# Fitting a nanobody to an acidic loop and a hydrophobic patch

Carboxylates need water or polar partners, whereas hydrocarbon favors burial. This site on a group I intron-associated PD-(D/E)XK endonuclease from Staphylococcaceae posed both demands at once, with an aspartate-rich loop beside a patch of aromatic and aliphatic side chains. Nothing was measured at the bench: structures and outcomes alike were computed.

Target sequence: MAHESTLTGGVSEHLATAMLLSNGFSVFHAAVPEVYDLIVVGKDDDGDNVVFTVQVKTVKIRSDREGQVVIKGANSNGVPYSRKDVDYIFGVHLDSNTGYLIPNNEQSEYWAMDFETARTKWTEYSL

Starting nanobody: QVQLVETGGGLVQAGGSLRLSCAASGRTISDFRLAWFRQAPGTEREFVALIKVRGRTHYADSVKGRFVISRDNDKNMAYLQMNSLKSEDTAIYYCGAADRLLRGYYDSPERYEYWGQGTQVTVSS

In silico complex, binder last:
Amino acid sequence: MAHESTLTGGVSEHLATAMLLSNGFSVFHAAVPEVYDLIVVGKDDDGDNVVFTVQVKTVKIRSDREGQVVIKGANSNGVPYSRKDVDYIFGVHLDSNTGYLIPNNEQSEYWAMDFETARTKWTEYSL
Amino acid sequence: QVQLVETGGGLVQAGGSLRLSCAASGRTISDFRLAWFRQAPGTEREFVALIKVRGRTHYADSVKGRFVISRDNDKNMAYLQMNSLKSEDTAIYYCGAADRLLRGYYDSPERYEYWGQGTQVTVSS
């Protein structure tokens, strides 16, 4: 039986996949373990082909930080993902089935004051 | 990770021209949308012009036909050619960069992750 945190991460990955698929991207999962969770293929706003790697994270709401919307940009050792491996972080908020696509700036975390700010700051996806 | 530096500002007579430059370092600009915003005292930062990854452009109504945005990915530069300048064009001009996959209102400063320090343009009548 999988650890609870592993099940939660799996739910976030599948929701991210569904959100990206429903928005016209093709989504591929690695056949072996990789630093990124997904390879995503589609088009940008200009209609140009793009291929990018995505690390999926579960959004945390920090009550100790006045309800800030926080997405980690680092692995379990606290090391920020390198742009060589991960092009974007995709944060999934499980309670609302909402996702945020965030360019990887090699930061340990990404945050917004609230959800209204988050949808202005990052690209929001939903089911 | 990206640093932007604007140059080319200065004092100019109404009807004159200036060319602003935005030099990027740290990363190539080839995957960024590039924009110019401006801010006059007592106002919010106002959208001026955008150039997308493939060179498609958008302009604020107030500058259409007078300003031309361009980019040179090989030199890691963006430019704003400003012609037929008016006193209302007086402002600090800022270069901004946003990732090609960020969506939403491109005329919102919130969509741009990287900003230069700004360069002053003053148009005297």

Residues are numbered sequentially along each chain, not by an antibody scheme. Every edit was made in the binder, on the parent sequence, meaning the best design up to that point.

## Design 1

The first edits were Leu101→Val/Ser108→Ala, in CDR3. Binder Leu101 lay against target Asp44, Phe52, Tyr88 and Leu101, its backbone hydrogen-bonded to Thr123, while binder Ser108 grazed target Thr120. Against the parent sequence, the variant lost on predicted affinity and was dropped. It could not be placed reliably. Valine may have been too short for the patch, though neither edit was tested alone.

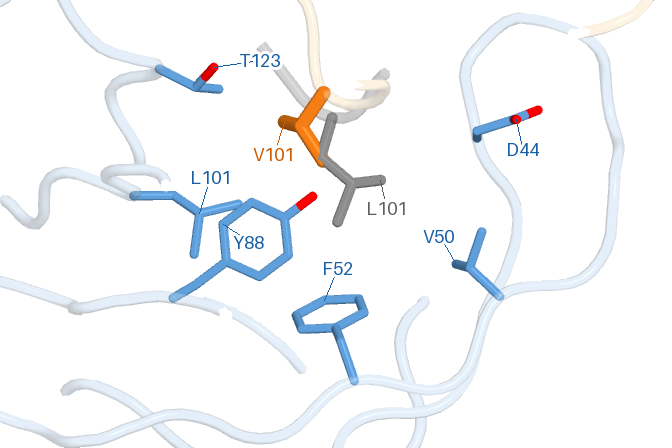
Leu101→Val overlaid on the parent pose, with the old side chain gray, the new one orange, and target residues including Phe52 and Tyr88 blue. Only one of the repeated predictions is pictured each time, with dashes for its possible hydrogen bonds; the discussion ignores those that don't recur across predictions.

## Design 2

Asp99→Met/Arg111→Lys changed two polar CDR3 residues. Asp99 hydrogen-bonded to target Tyr88 and leaned on Pro103; binder Arg111 bonded to the target backbone at Thr120 and Trp122. Computationally, this binder compared unfavorably with the parent sequence, which stood. No dependable pose emerged. Methionine probably could not replace the carboxylate as a partner for the tyrosine hydroxyl, and lysine offered fewer donors than arginine.

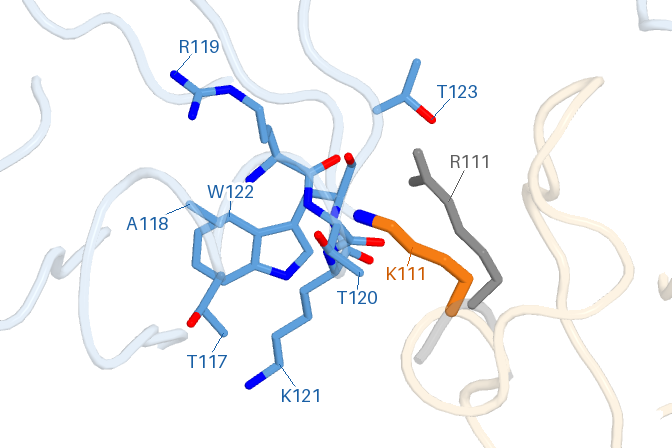
Arg111→Lys on the parent pose, beside target residues Thr117 through Thr123.

## Design 3

Next came Arg33→Tyr/Arg54→His/Arg100→Asn/Leu102→Ile. Between them, the arginines formed salt bridges with target Asp44, Asp45 and Asp48, and the leucine touched target Pro103. The predicted effect was weaker binding, so the edits were discarded. The binder's position was uncertain, but removing so much positive charge opposite an acidic loop was a plausible cause.

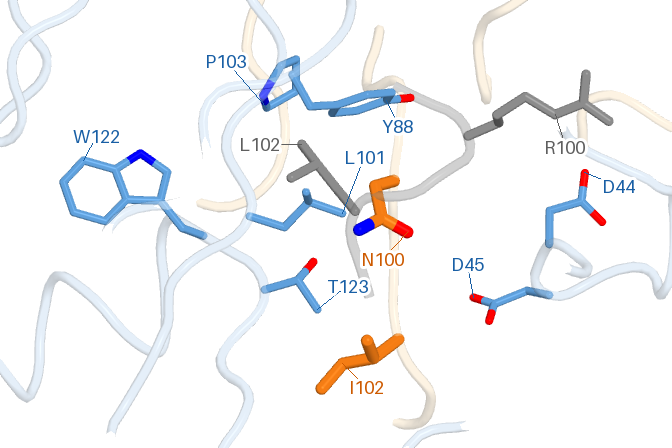
Leu102→Ile and Arg100→Asn on the parent pose, near target Asp44, Asp45 and Pro103.

## Design 4

Lys52→Thr/Arg54→Lys/Leu101→Phe altered the CDR2 residues salt-bridged to target Asp46 and Asp48, along with the leucine on the hydrophobic patch. The binder was modelled as likely looser than the parent sequence and was set aside. With no trustworthy pose, blame was hard to assign, although the lost charge at binder position 52 was a candidate.

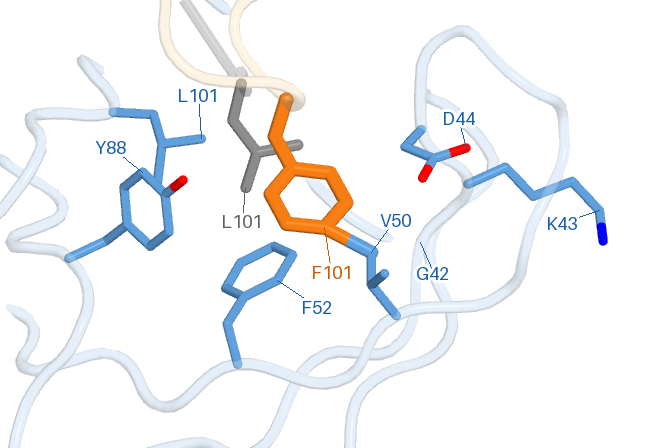
Leu101→Phe among target Asp44, Val50, Phe52 and Tyr88.

## Design 5

Asp99→Asn/Leu101→Ile made conservative changes to two residues touching target Tyr88. The pair was predicted to make the nanobody bind worse and was not kept. Its placement was unresolved. Asparagine may have accepted the hydrogen bond less well, or β-branched isoleucine may have fitted the patch poorly.

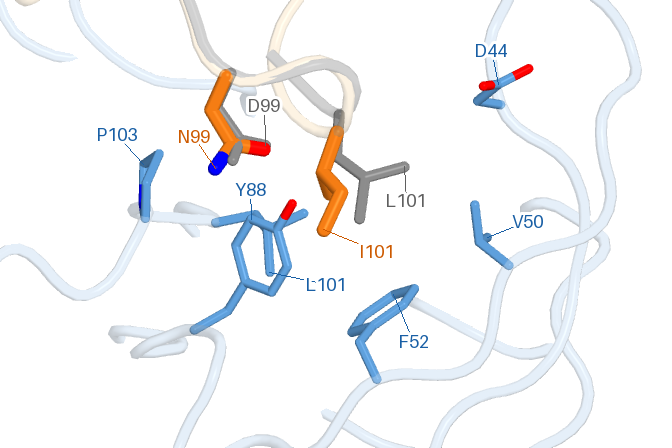
Leu101→Ile and Asp99→Asn on the parent pose, facing target Phe52, Tyr88 and Pro103.

## Design 6

In Phe32→Tyr/Arg54→Lys/Leu101→Phe/Leu102→Met, the old CDR1 phenylalanine had no steady contact, the arginine paired with target Asp48, and the leucines rested on the patch and target Pro103. This variant won on predicted affinity by a wide margin and became the parent sequence.

Binder Phe101 kept the leucine's contacts and also reached target Phe25, Val50 and Thr123. The methionine lay against target Lys121 and Trp122, the tyrosine brushed target Pro103 and Asn105, and the lysine touched target Asp48 without a salt bridge. Elsewhere, binder Arg27 and Arg33 gained polar contacts while Gln1, Arg103 and Arg111 lost some. The ring probably filled the patch better, but design 4 had also carried Phe101 and Lys54, so retaining Lys52 or adding Tyr32 and Met102 apparently mattered.

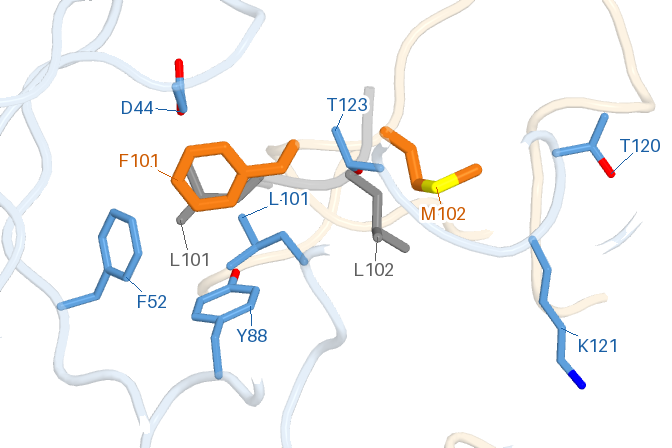
Leu101→Phe and Leu102→Met with target Phe52, Tyr88, Lys121 and Thr123.

## Design 7

His58→Glu/Glu110→Leu changed a CDR2 and a CDR3 residue, neither in lasting contact with the target. Computationally, the binder compared favorably with the parent sequence and replaced it. Neither new side chain engaged the target, although binder Arg111 gained a salt bridge to target Asp45. The benefit was presumably indirect.

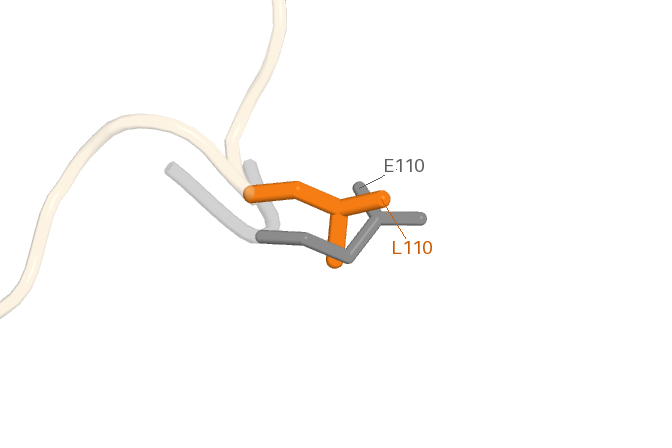
Glu110→Leu, with no target residue near enough to draw.

## Design 8

Tyr32→Arg/Asp99→Gly/Arg111→Lys replaced the tyrosine skimming target Pro103 and Asn105, the partner of target Tyr88, and the arginine now paired with target Asp45 and Asp46. The expected effect was much weaker binding, and the parent sequence stayed. No convincing complex formed. Glycine could not supply the side-chain hydrogen bond and may have loosened CDR3, though the other edits could have contributed.

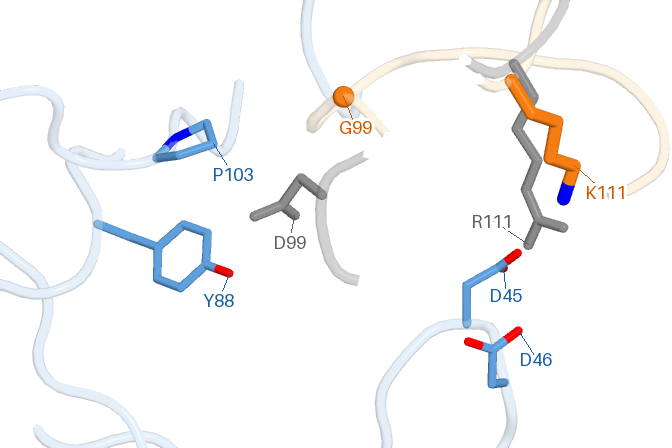
Asp99→Gly and Arg111→Lys on the parent pose, with target Asp45, Asp46, Tyr88 and Pro103.

## Design 9

Asp31→Gly/Val53→Leu involved a CDR1 aspartate that just reached target Tyr88 and a CDR2 valine with no regular partner. The binder was computed to be far looser than the parent sequence and was rejected.

The Leu53 backbone bonded to target Asp46, binder Lys54 touched that residue and bridged to target Asp48, and binder Leu110 met target Thr120. Meanwhile, binder Arg27 lost its bonds to target Asn104 and Asn105, and binder Lys52 its packing against target Asp46. This exchange did not readily explain so large a loss.

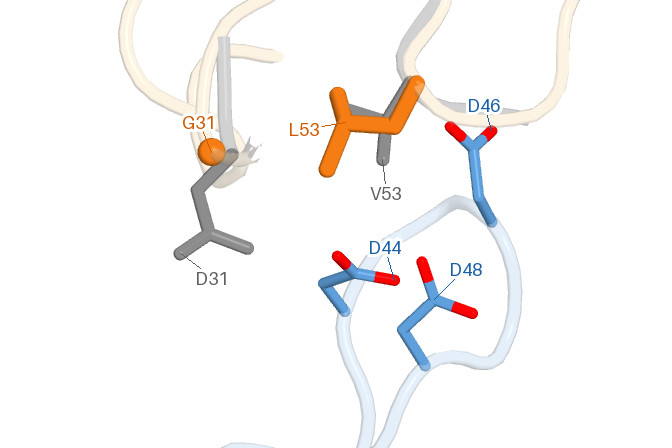
Val53→Leu and Asp31→Gly, with the old binder laid onto the new pose, and target Asp44, Asp46 and Asp48.

## Design 10

Arg33→Ala/Val53→Leu/Glu113→Leu removed a CDR1 arginine paired with target Asp45 and Asp46 and changed two residues lacking steady contacts. Together they were predicted to make the nanobody bind better, and all were carried forward.

The pose shifted. Ala33 had no stable partner, binder Leu113 settled on target Pro103, and the backbones of binder Leu53 and Lys54 bonded to target Asp46, with the lysine also bridging to target Asp48. Binder Arg27 and Arg56 lost hydrogen bonds. Nonpolar contact with the proline and a new grip on the acidic loop may have outweighed the losses. Since Leu53 was tolerated here, suspicion for design 9 fell on Asp31→Gly.

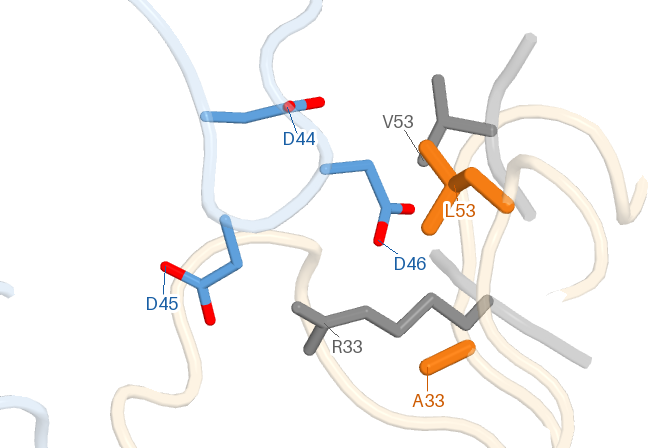
Arg33→Ala and Val53→Leu by target Asp44, Asp45 and Asp46.

## Design 11

The edits were Glu58→His/Phe101→Leu/Tyr105→Gly/Leu110→Asp. The glutamate had no steady partner, the phenylalanine covered the patch, the tyrosine lay on target Arg119 and Thr120, and the leucine on target Lys121. Against the parent sequence, the variant lost on modelled affinity and was dropped.

Binder Leu101 no longer reached target Phe25 or Val50 or bonded to Thr123. In the binder, His58 and Gly105 made no lasting contact, Asp110 still touched target Lys121, and Met102 and Arg103 lost hydrogen bonds. Reduced aromatic packing was a likely contributor.

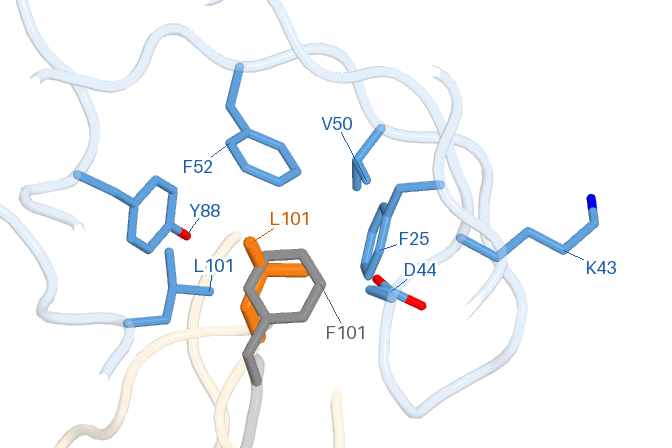
Phe101→Leu among target Phe25, Val50, Phe52 and Tyr88.

## Design 12

Leu53→Thr/Asp99→Gly/Arg100→Gln/Tyr105→Asn changed residues contacting, respectively, target Asp46, Tyr88 and Pro103, Asp44 and Val50, and Arg119 and Thr120. Computationally, this binder compared very unfavorably with the parent sequence and went no further. It found no well-defined position, perhaps because a hydrogen bond, a salt bridge and aromatic packing were surrendered together.

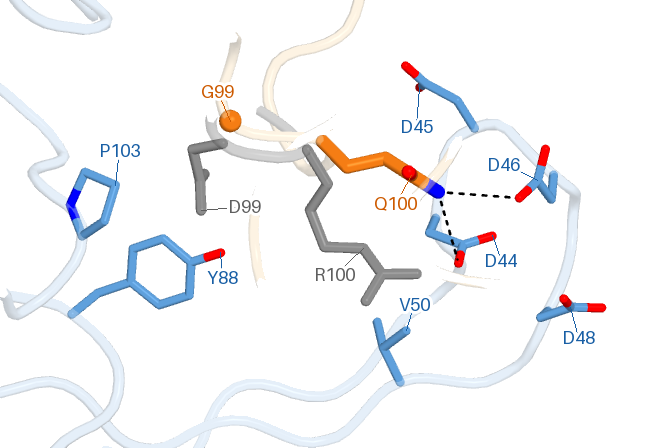
Arg100→Gln and Asp99→Gly with target Asp44, Val50, Tyr88 and Pro103.

## Design 13

Asp99→Asn/Leu110→Arg/Leu113→Lys neutralized the partner of target Tyr88 and replaced the leucines on target Lys121 and Pro103. The predicted effect was far weaker binding, leaving the parent sequence unchanged. The pose was too uncertain to read. Positive charge beside a lysine may have hurt, as may losing the carboxylate.

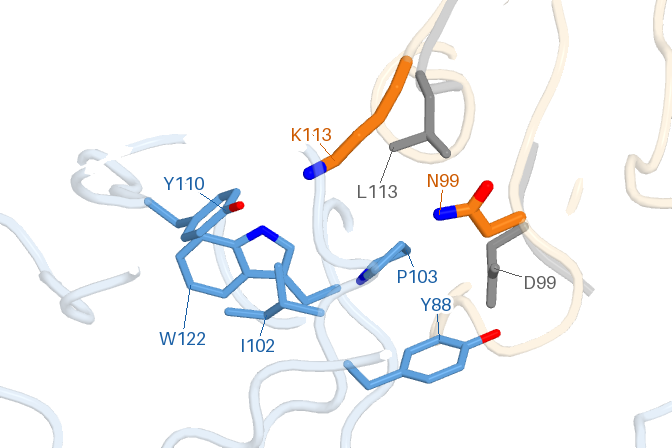
Asp99→Asn and Leu113→Lys on the parent pose, near target Tyr88, Pro103 and Trp122.

## Design 14

Tyr32→Leu/Asp99→Thr/Phe101→Met/Arg103→Gln followed. The tyrosine grazed target Arg83, the aspartate and phenylalanine held target Tyr88 and its surroundings, and the arginine ran along the target strand from Thr123 to Tyr125. The edits were expected to make the nanobody bind much worse and were discarded. No reliable geometry was available, but disturbing binder positions 99 and 101 together plausibly undermined the core of the interface.

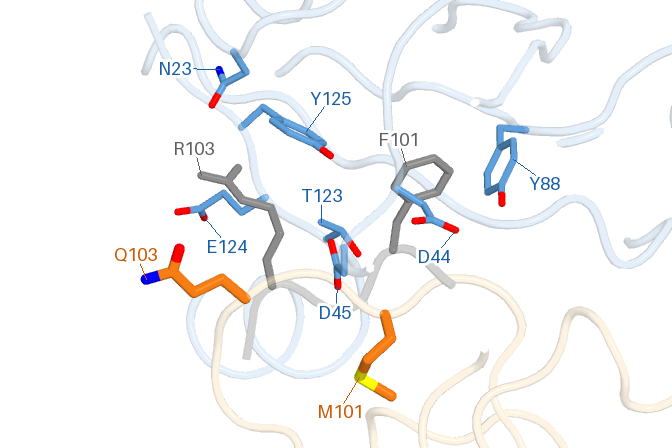
Phe101→Met and Arg103→Gln on the parent pose, with target Asp44, Tyr88, Thr123 and Tyr125.

## Design 15

Tyr105→His/Ser108→Thr/Leu110→Phe/Leu113→Tyr altered three residues facing the target helix at Arg119 to Lys121, plus the leucine on target Pro103. The variant lost heavily on predicted affinity, and the parent sequence remained.

The histidine kept only target Thr120, which the threonine also grazed. The phenylalanine added target Thr117, and the new tyrosine added a bond to the backbone of target Lys121. These contacts did not account for the size of the loss.

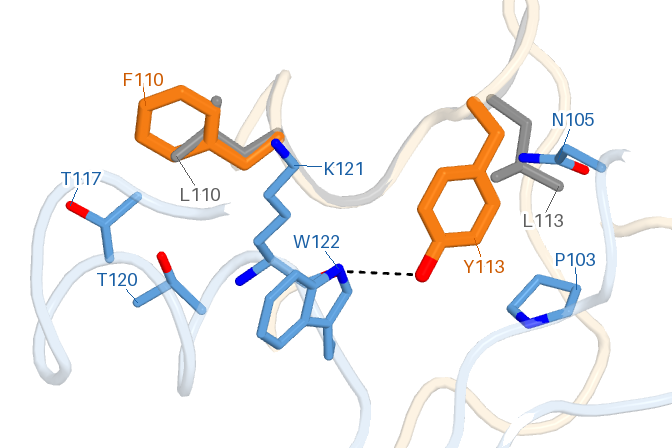
Leu110→Phe and Leu113→Tyr beside target Pro103, Thr117 and Lys121.

## Design 16

Leu110→Ile/Arg111→Gln changed the leucine on target Lys121 and an arginine that lay against target Thr120 and Lys121, bonding to the latter's backbone and to Thr123. The binder was modelled as likely looser than the parent sequence and was not adopted.

The isoleucine touched target Thr120 and Lys121, and the glutamine bonded to their backbones but missed Thr123. Binder Leu53 and Lys54 released target Asp46, although binder Lys52 gained a salt bridge to it. Arginine's reach may have been what was missing.

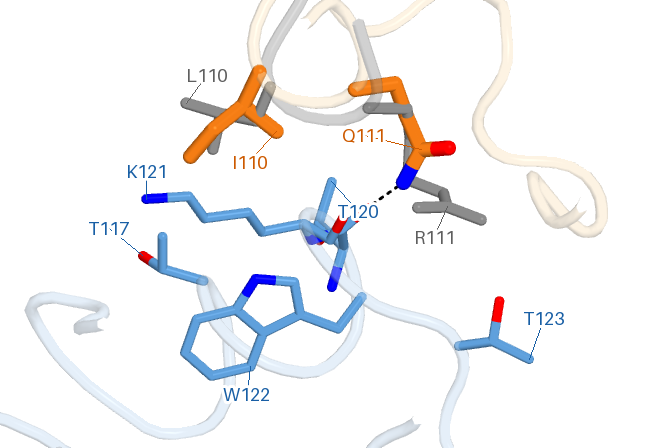
Arg111→Gln and Leu110→Ile with target Thr120, Lys121 and Thr123.

## What the target wants

Design 10 was the best overall, predicted to bind far better than the start. It carried Phe32→Tyr/Arg33→Ala/Val53→Leu/Arg54→Lys/His58→Glu/Leu101→Phe/Leu102→Met/Glu110→Leu/Glu113→Leu.

Final sequence: QVQLVETGGGLVQAGGSLRLSCAASGRTISDYALAWFRQAPGTEREFVALIKLKGRTEYADSVKGRFVISRDNDKNMAYLQMNSLKSEDTAIYYCGAADRFMRGYYDSPLRYLYWGQGTQVTVSS

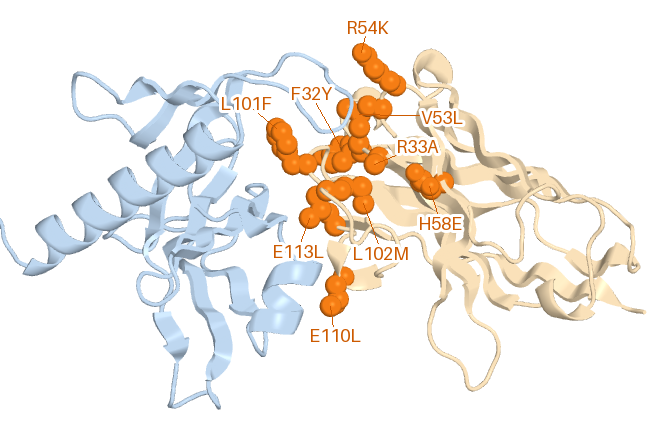
The final complex, with the target pale blue, the binder pale orange, and side chains differing from the start as orange spheres.

Because edits always came in groups, preferences at single positions remained inferences. The predictions favored an interface carried by CDR3, with binder Phe101 filling the hydrophobic patch and binder Asp99 hydrogen-bonding to target Tyr88. Opposite the acidic loop, they favored basic side chains at binder positions 52, 54 and 100, supported by backbone hydrogen bonds, while Arg33 could be spared. Around that core, they favored Arg103 and Arg111 for long polar reach, Tyr105 against the target helix, and leucines at 110 and 113.

They argued against replacing Asp99, since every design that did so fared worse, and against stripping several positive charges at once, shrinking the aromatics at 101 and 105, or putting charged or aromatic side chains at 110 and 113.